# Reading the interface between a minibinder and an anti-sigma factor antagonist

A leucine near the end of a target helix offers its greasy side chain to the first helix of an 87-residue minibinder. The target is an anti-sigma factor antagonist from Streptomyces.

Target sequence: MVRVSGELDIDRAPQLRTTLRGALTDTDGGDIVVDLSGVEFCDSTGLNVLLQARLEAEEKGRAVCLAGPRPQMRQLLELTGAHVLFPVVPLPGRE

Starting binder: MSVKLEKYLEKLNKVLDPIMTRVLSKGGELVEEAKKNGDFSEEEIERIAEAVIKEYARRTGDPEEVEINKEILINMAKKIIKLLIEQ

All structures and outcomes here are computed rather than measured, and real binding may differ.

That leucine is target L79, met by binder Y8, K11 and L12. Binder V15 and D17 hydrogen-bond to target S44, while binder helix 4 lies across target L51, L55, T80, A82 and L85. Every substitution is in the binder, and each mutant is built on the incumbent, the best design so far.

## 1. L12→Y/N69→V/M76→Y

What's the likely effect of L12→Y/N69→V/M76→Y?

Result: Likely a large loss in binding. In the incumbent, L12 rests on target L79, M76 meets target T80, and N69 grazes target N48 and L51. The mutant cannot be placed reliably. The tyrosines may be too bulky, but no substitution is tested alone.

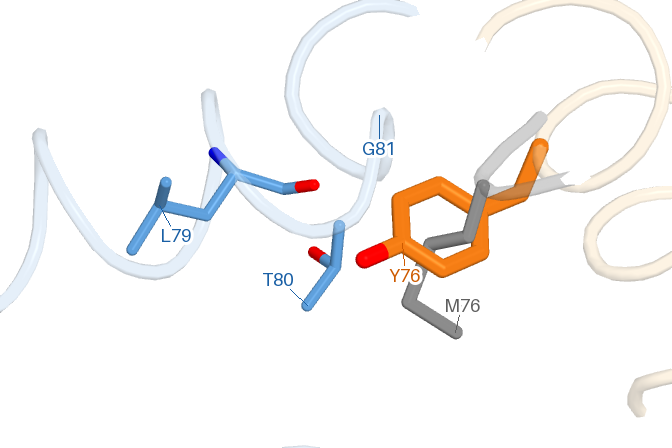
M76→Y overlaid on the incumbent's pose, with the old side chain gray, the new one orange, and target L79, T80 and G81 blue. Here and below, any dashes link polar atoms that lie close in one sampled model; only those that persist from model to model count as bonds in the text.

## 2. D17→R/E71→D

How's binding affected by D17→R/E71→D?

Result: Very negatively, the prediction says. The incumbent's D17 backbone bonds to target S44 and its E71 leans on target L85, whereas the mutant's position is uncertain. Arginine reverses a charge and aspartate shortens a reach; either could be responsible.

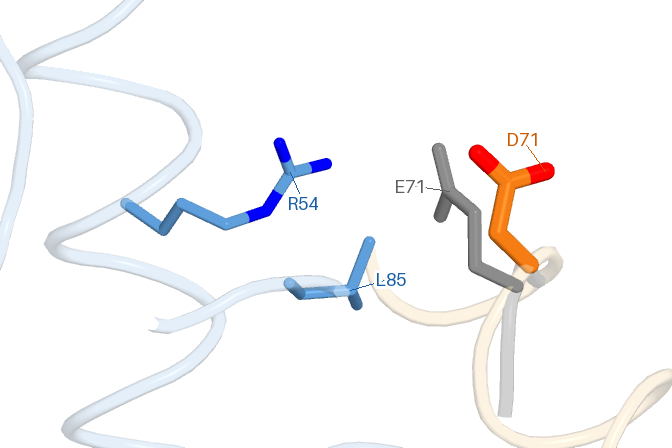
E71→D beside target R54 and L85.

## 3. D17→L/E71→Y

How does D17→L/E71→Y alter the way the binder recognises the target?

Result: Predicted recognition worsens sharply, and no dependable complex emerges. The same acids give way to uncharged side chains, perhaps poor company for the hydroxyl of target S44 and the positive charge of nearby target R54.

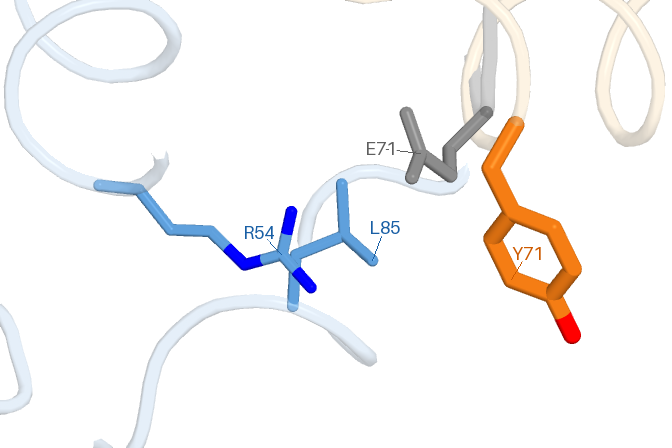
E71→Y overlaid on the incumbent's pose, with target R54 and L85.

## 4. E65→D/E67→D/I72→T

Where does E65→D/E67→D/I72→T belong: stronger binder, weaker binder, or no change?

Result: A much weaker predicted binder, with no trustworthy placement. Beforehand, E65 hydrogen-bonds to target N48, E67 brushes target L55, and I72 nestles among target L51, T80 and A82. Shorter acids may fall short, and the small, polar threonine may cover that patch poorly.

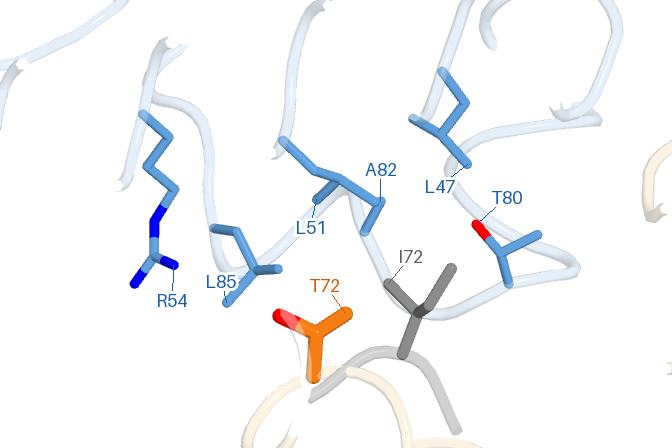
I72→T overlaid on the incumbent's pose, amid target residues including L51, T80 and A82.

## 5. E64→D/E67→D/E71→L

Does E64→D/E67→D/E71→L hurt binding?

Result: Yes, predicted binding suffers badly, and the docking becomes uncertain. The incumbent's E64 hydrogen-bonds to target Q52, despite the like charge of target E56 nearby. Shortening E64 and E67 could disturb this edge, while leucine at 71 offers carbon for target L85 but gives up a charge.

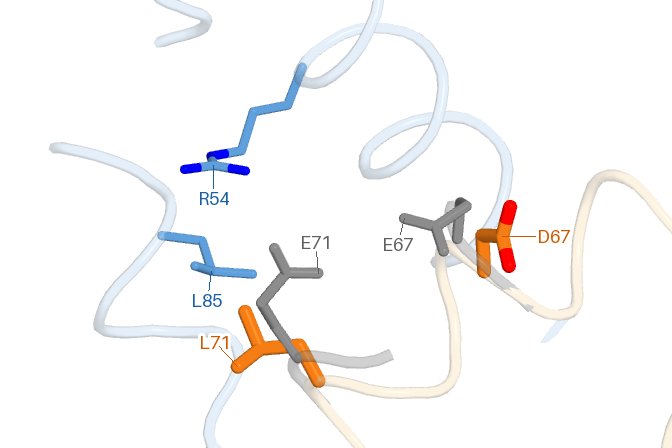
E71→L and E67→D with target R54 and L85.

## 6. L16→M/I68→N

What's the likely effect of L16→M/I68→N?

Result: Likely a steep loss in binding, with no clear bound arrangement. L16 only skims target S44 and T80, but I68 sits against target L51, Q52 and L55. Burying a polar amide among leucines is the plausible cost, though methionine may contribute.

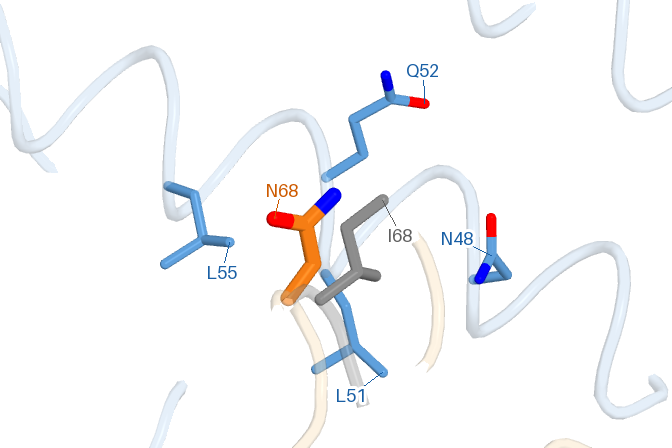
I68→N overlaid on the incumbent's pose, with target N48, L51, Q52 and L55.

## 7. Y8→V/L16→F/E71→M

How's binding affected by Y8→V/L16→F/E71→M?

Result: Very negatively, as modelled, and the mutant's contacts cannot be read. Y8 both covers target L79 and hydrogen-bonds to its backbone, and valine has neither ring nor hydroxyl. Extra bulk at 16 or the missing charge at 71 could also matter.

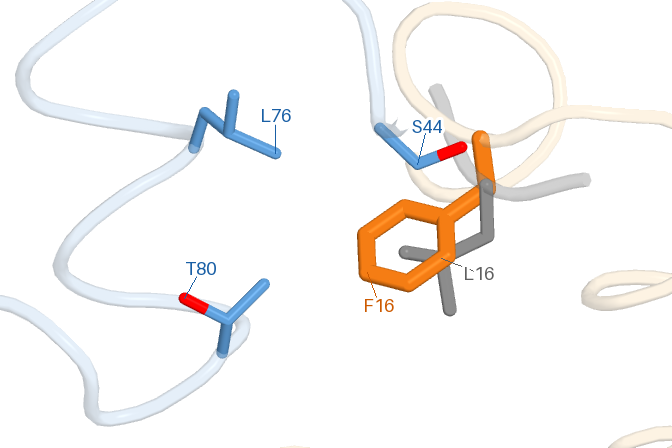
L16→F near target S44, L76 and T80.

## 8. L12→Y/E71→W

How does L12→Y/E71→W alter recognition of the target?

Result: Computed recognition worsens greatly, leaving the complex unresolved. Rigid aromatic rings replace the side chains lying against target L79 and L85, and may crowd them. The starting design remains the incumbent.

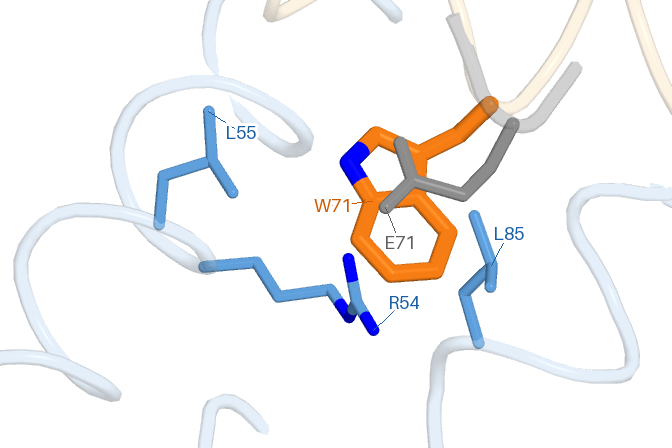
E71→W overlaid on the incumbent's pose, with target R54, L55 and L85.

## 9. S25→L/E86→Q

Does S25→L/E86→Q give a stronger binder, a weaker binder, or no change?

Result: Essentially no predicted change. Neither position holds on to the target before or after, which may explain the indifference. The incumbent stays.

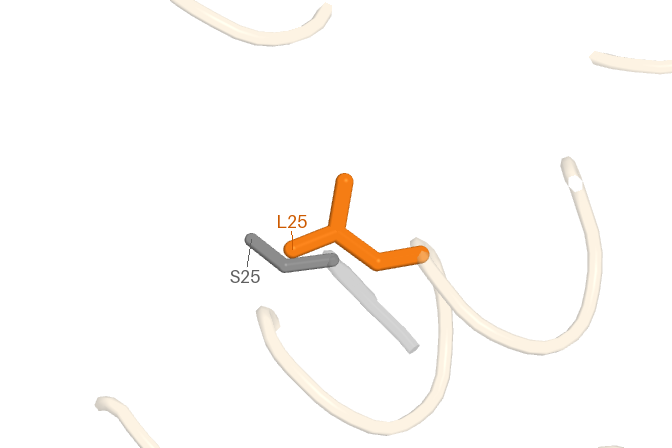
S25→L, with no target residue close enough to draw.

## 10. E67→R/I80→M

Does E67→R/I80→M hurt binding?

Result: No, it is predicted to help. Where E67 merely brushes target L55, arginine lies along that leucine and forms a salt bridge with target E59. Its length and positive tip probably explain the gain, although M80, which stays off the target, is not tested separately. Binder I72 loses its contact with target T80. Both substitutions carry forward.

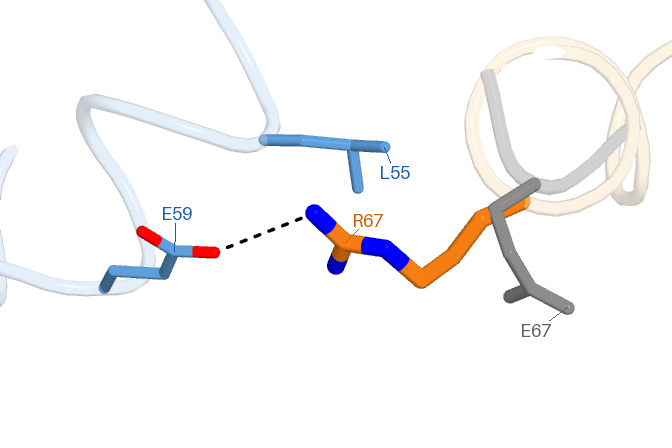
E67→R with target L55 and E59.

## 11. M1→S/Q87→D

What's the likely effect of M1→S/Q87→D?

Result: Likely a gain in binding. These are the binder's two ends, and neither engages the target in either form, so contacts do not explain the gain. This mutant becomes the incumbent.

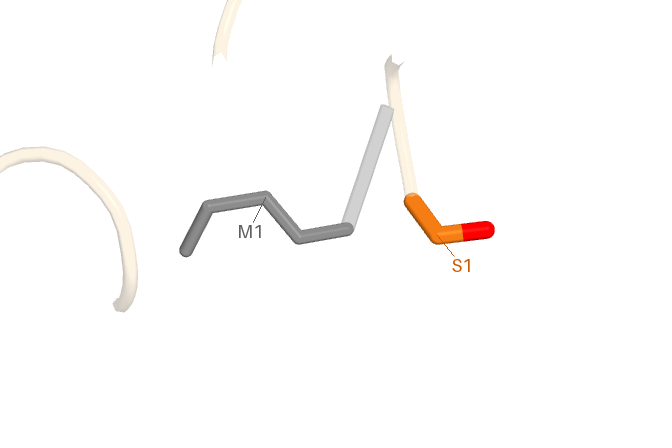
M1→S, with no target residue nearby.

## 12. M20→L/I53→V/I81→V

How's binding affected by M20→L/I53→V/I81→V?

Result: Positively, by prediction. L20, in helix 2, makes a glancing contact with target S44 that methionine lacks, while the valines in helices 3 and 4 remain off the interface. Subtle repacking within the binder is one possible reason. All three are kept.

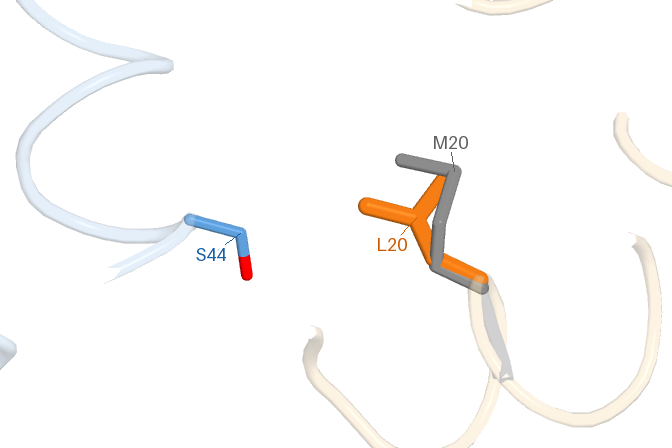
M20→L beside target S44.

## 13. K7→Q/E46→D

How does K7→Q/E46→D alter recognition?

Result: Predicted recognition is about the same. These mild substitutions in helices 1 and 3 neither make nor break a lasting target contact, and they are not kept.

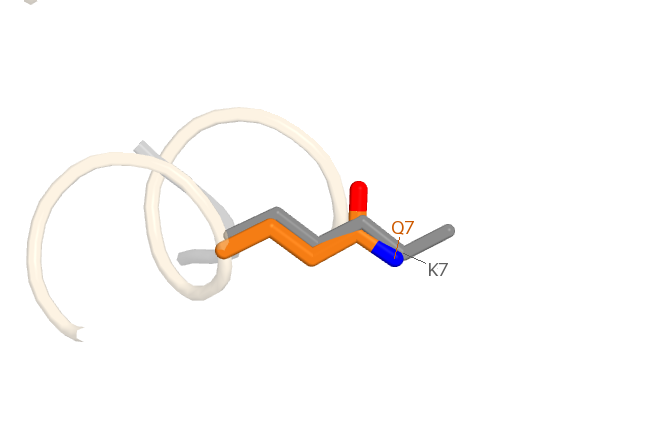
K7→Q, with no target residue in range.

## 14. E33→K/I48→F

Which bin fits E33→K/I48→F: stronger binder, weaker binder, or no change?

Result: A weaker binder, as computed. Neither position contacts the target steadily, yet binder D17 loses a hydrogen bond to target S44. A reversed charge in helix 2 or added bulk in helix 3 may shift that loop indirectly. The incumbent stands.

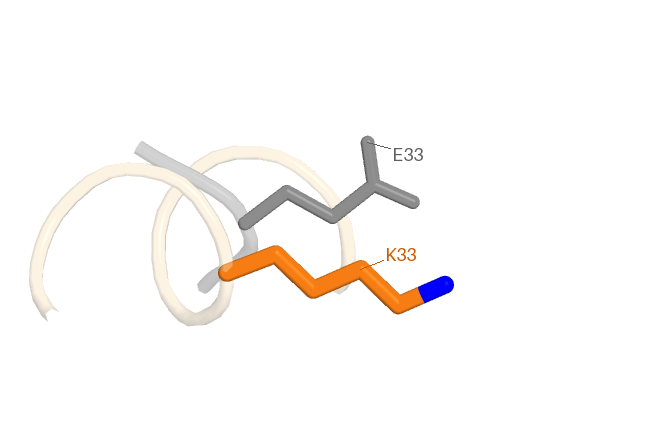
E33→K, with no target residue close by.

## 15. V31→A/E32→A

Does V31→A/E32→A hurt binding?

Result: No, expected binding is essentially unchanged. Both helix 2 positions lie off the interface and appear to tolerate trimming. The alanines are not carried forward.

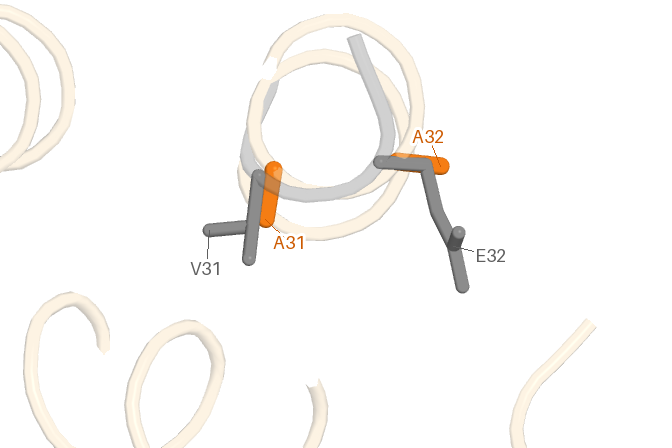
V31→A/E32→A, with no target residue near enough to show.

## 16. E29→K/K79→L

What's the likely effect of E29→K/K79→L?

Result: Likely a large loss in binding, with no reliable docking. Binder E29 and K79 have no persistent target partners, so the contacts offer no explanation. Altered charge interactions within the binder are a possibility. The incumbent stays.

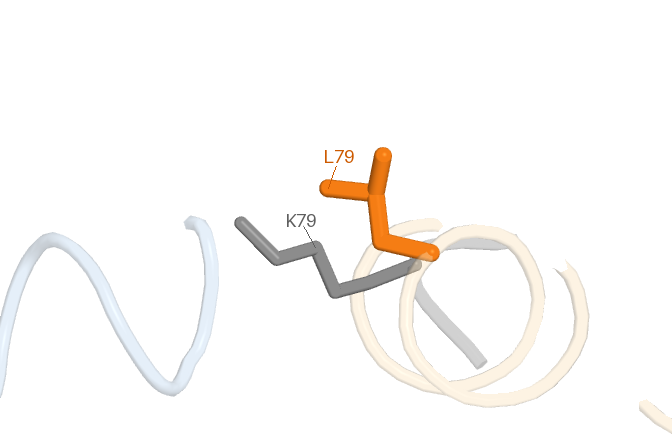
Binder K79→L overlaid on the incumbent's pose, with no target residue nearby.

## 17. L12→E/V15→L/E71→A

How's binding affected by L12→E/V15→L/E71→A?

Result: Negatively, according to the prediction. E12 still meets target L79, but brings a charge to a greasy surface. A71 retains target L85 while forfeiting the salt bridge that the incumbent's E71 makes with target R54. L15 reaches beyond target L76 to F41 and L79, yet keeps only part of the backbone bonding to target S44.

Elsewhere, binder L16 gains contact with target L79 as K11 loses it, and binder K79 bonds to the backbone of target E78. The lost polar interactions and misplaced charge plausibly outweigh these additions, and the mutant is set aside.

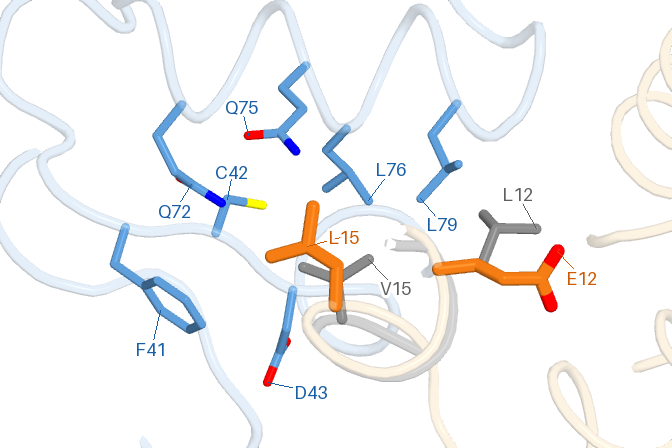
V15→L and L12→E with target residues including F41, L76 and L79.

## What the target wants

The best design overall: SSVKLEKYLEKLNKVLDPILTRVLSKGGELVEEAKKNGDFSEEEIERIAEAVVKEYARRTGDPEEVRINKEILINMAKKMVKLLIED

It carries M1→S/M20→L/I53→V/E67→R/I80→M/I81→V/Q87→D, has a confidently modelled interface, and is predicted to bind far better than the start.

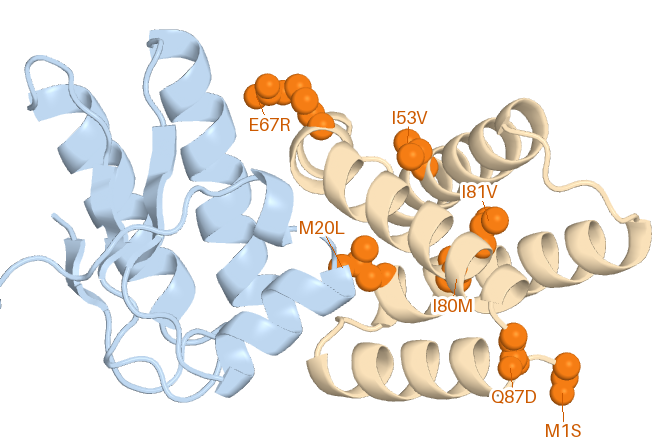
The final complex, with the target pale blue, the binder pale orange, and side chains that differ from the start as orange spheres.

The predictions favor a hydrophobic centre of moderately sized side chains: binder L12 on target L79, V15 on target L76, I68 and I72 around target L51, and M76 on target T80. Binder Y8 and K11 complete the cover over target L79.

Around that centre, they favor matched polar partners. Binder R67 and E71 are long enough to lie against leucines while pairing with target E59 and R54, respectively. Hydrogen bonds run from the V15 backbone and D17 to target S44, from E65 to target N48, and from Y8 and N75 to the target backbone at L79 and G81.

The predictions disfavor mutants with aromatics at binder 12, 16 or 76, polar residues at 68 or 72, shortened acids along helix 4, or replacements for D17 and E71. These substitutions all come in groups, so individual blame remains an inference. Positions off the interface deserve care too, since changing them can raise or lower predicted binding.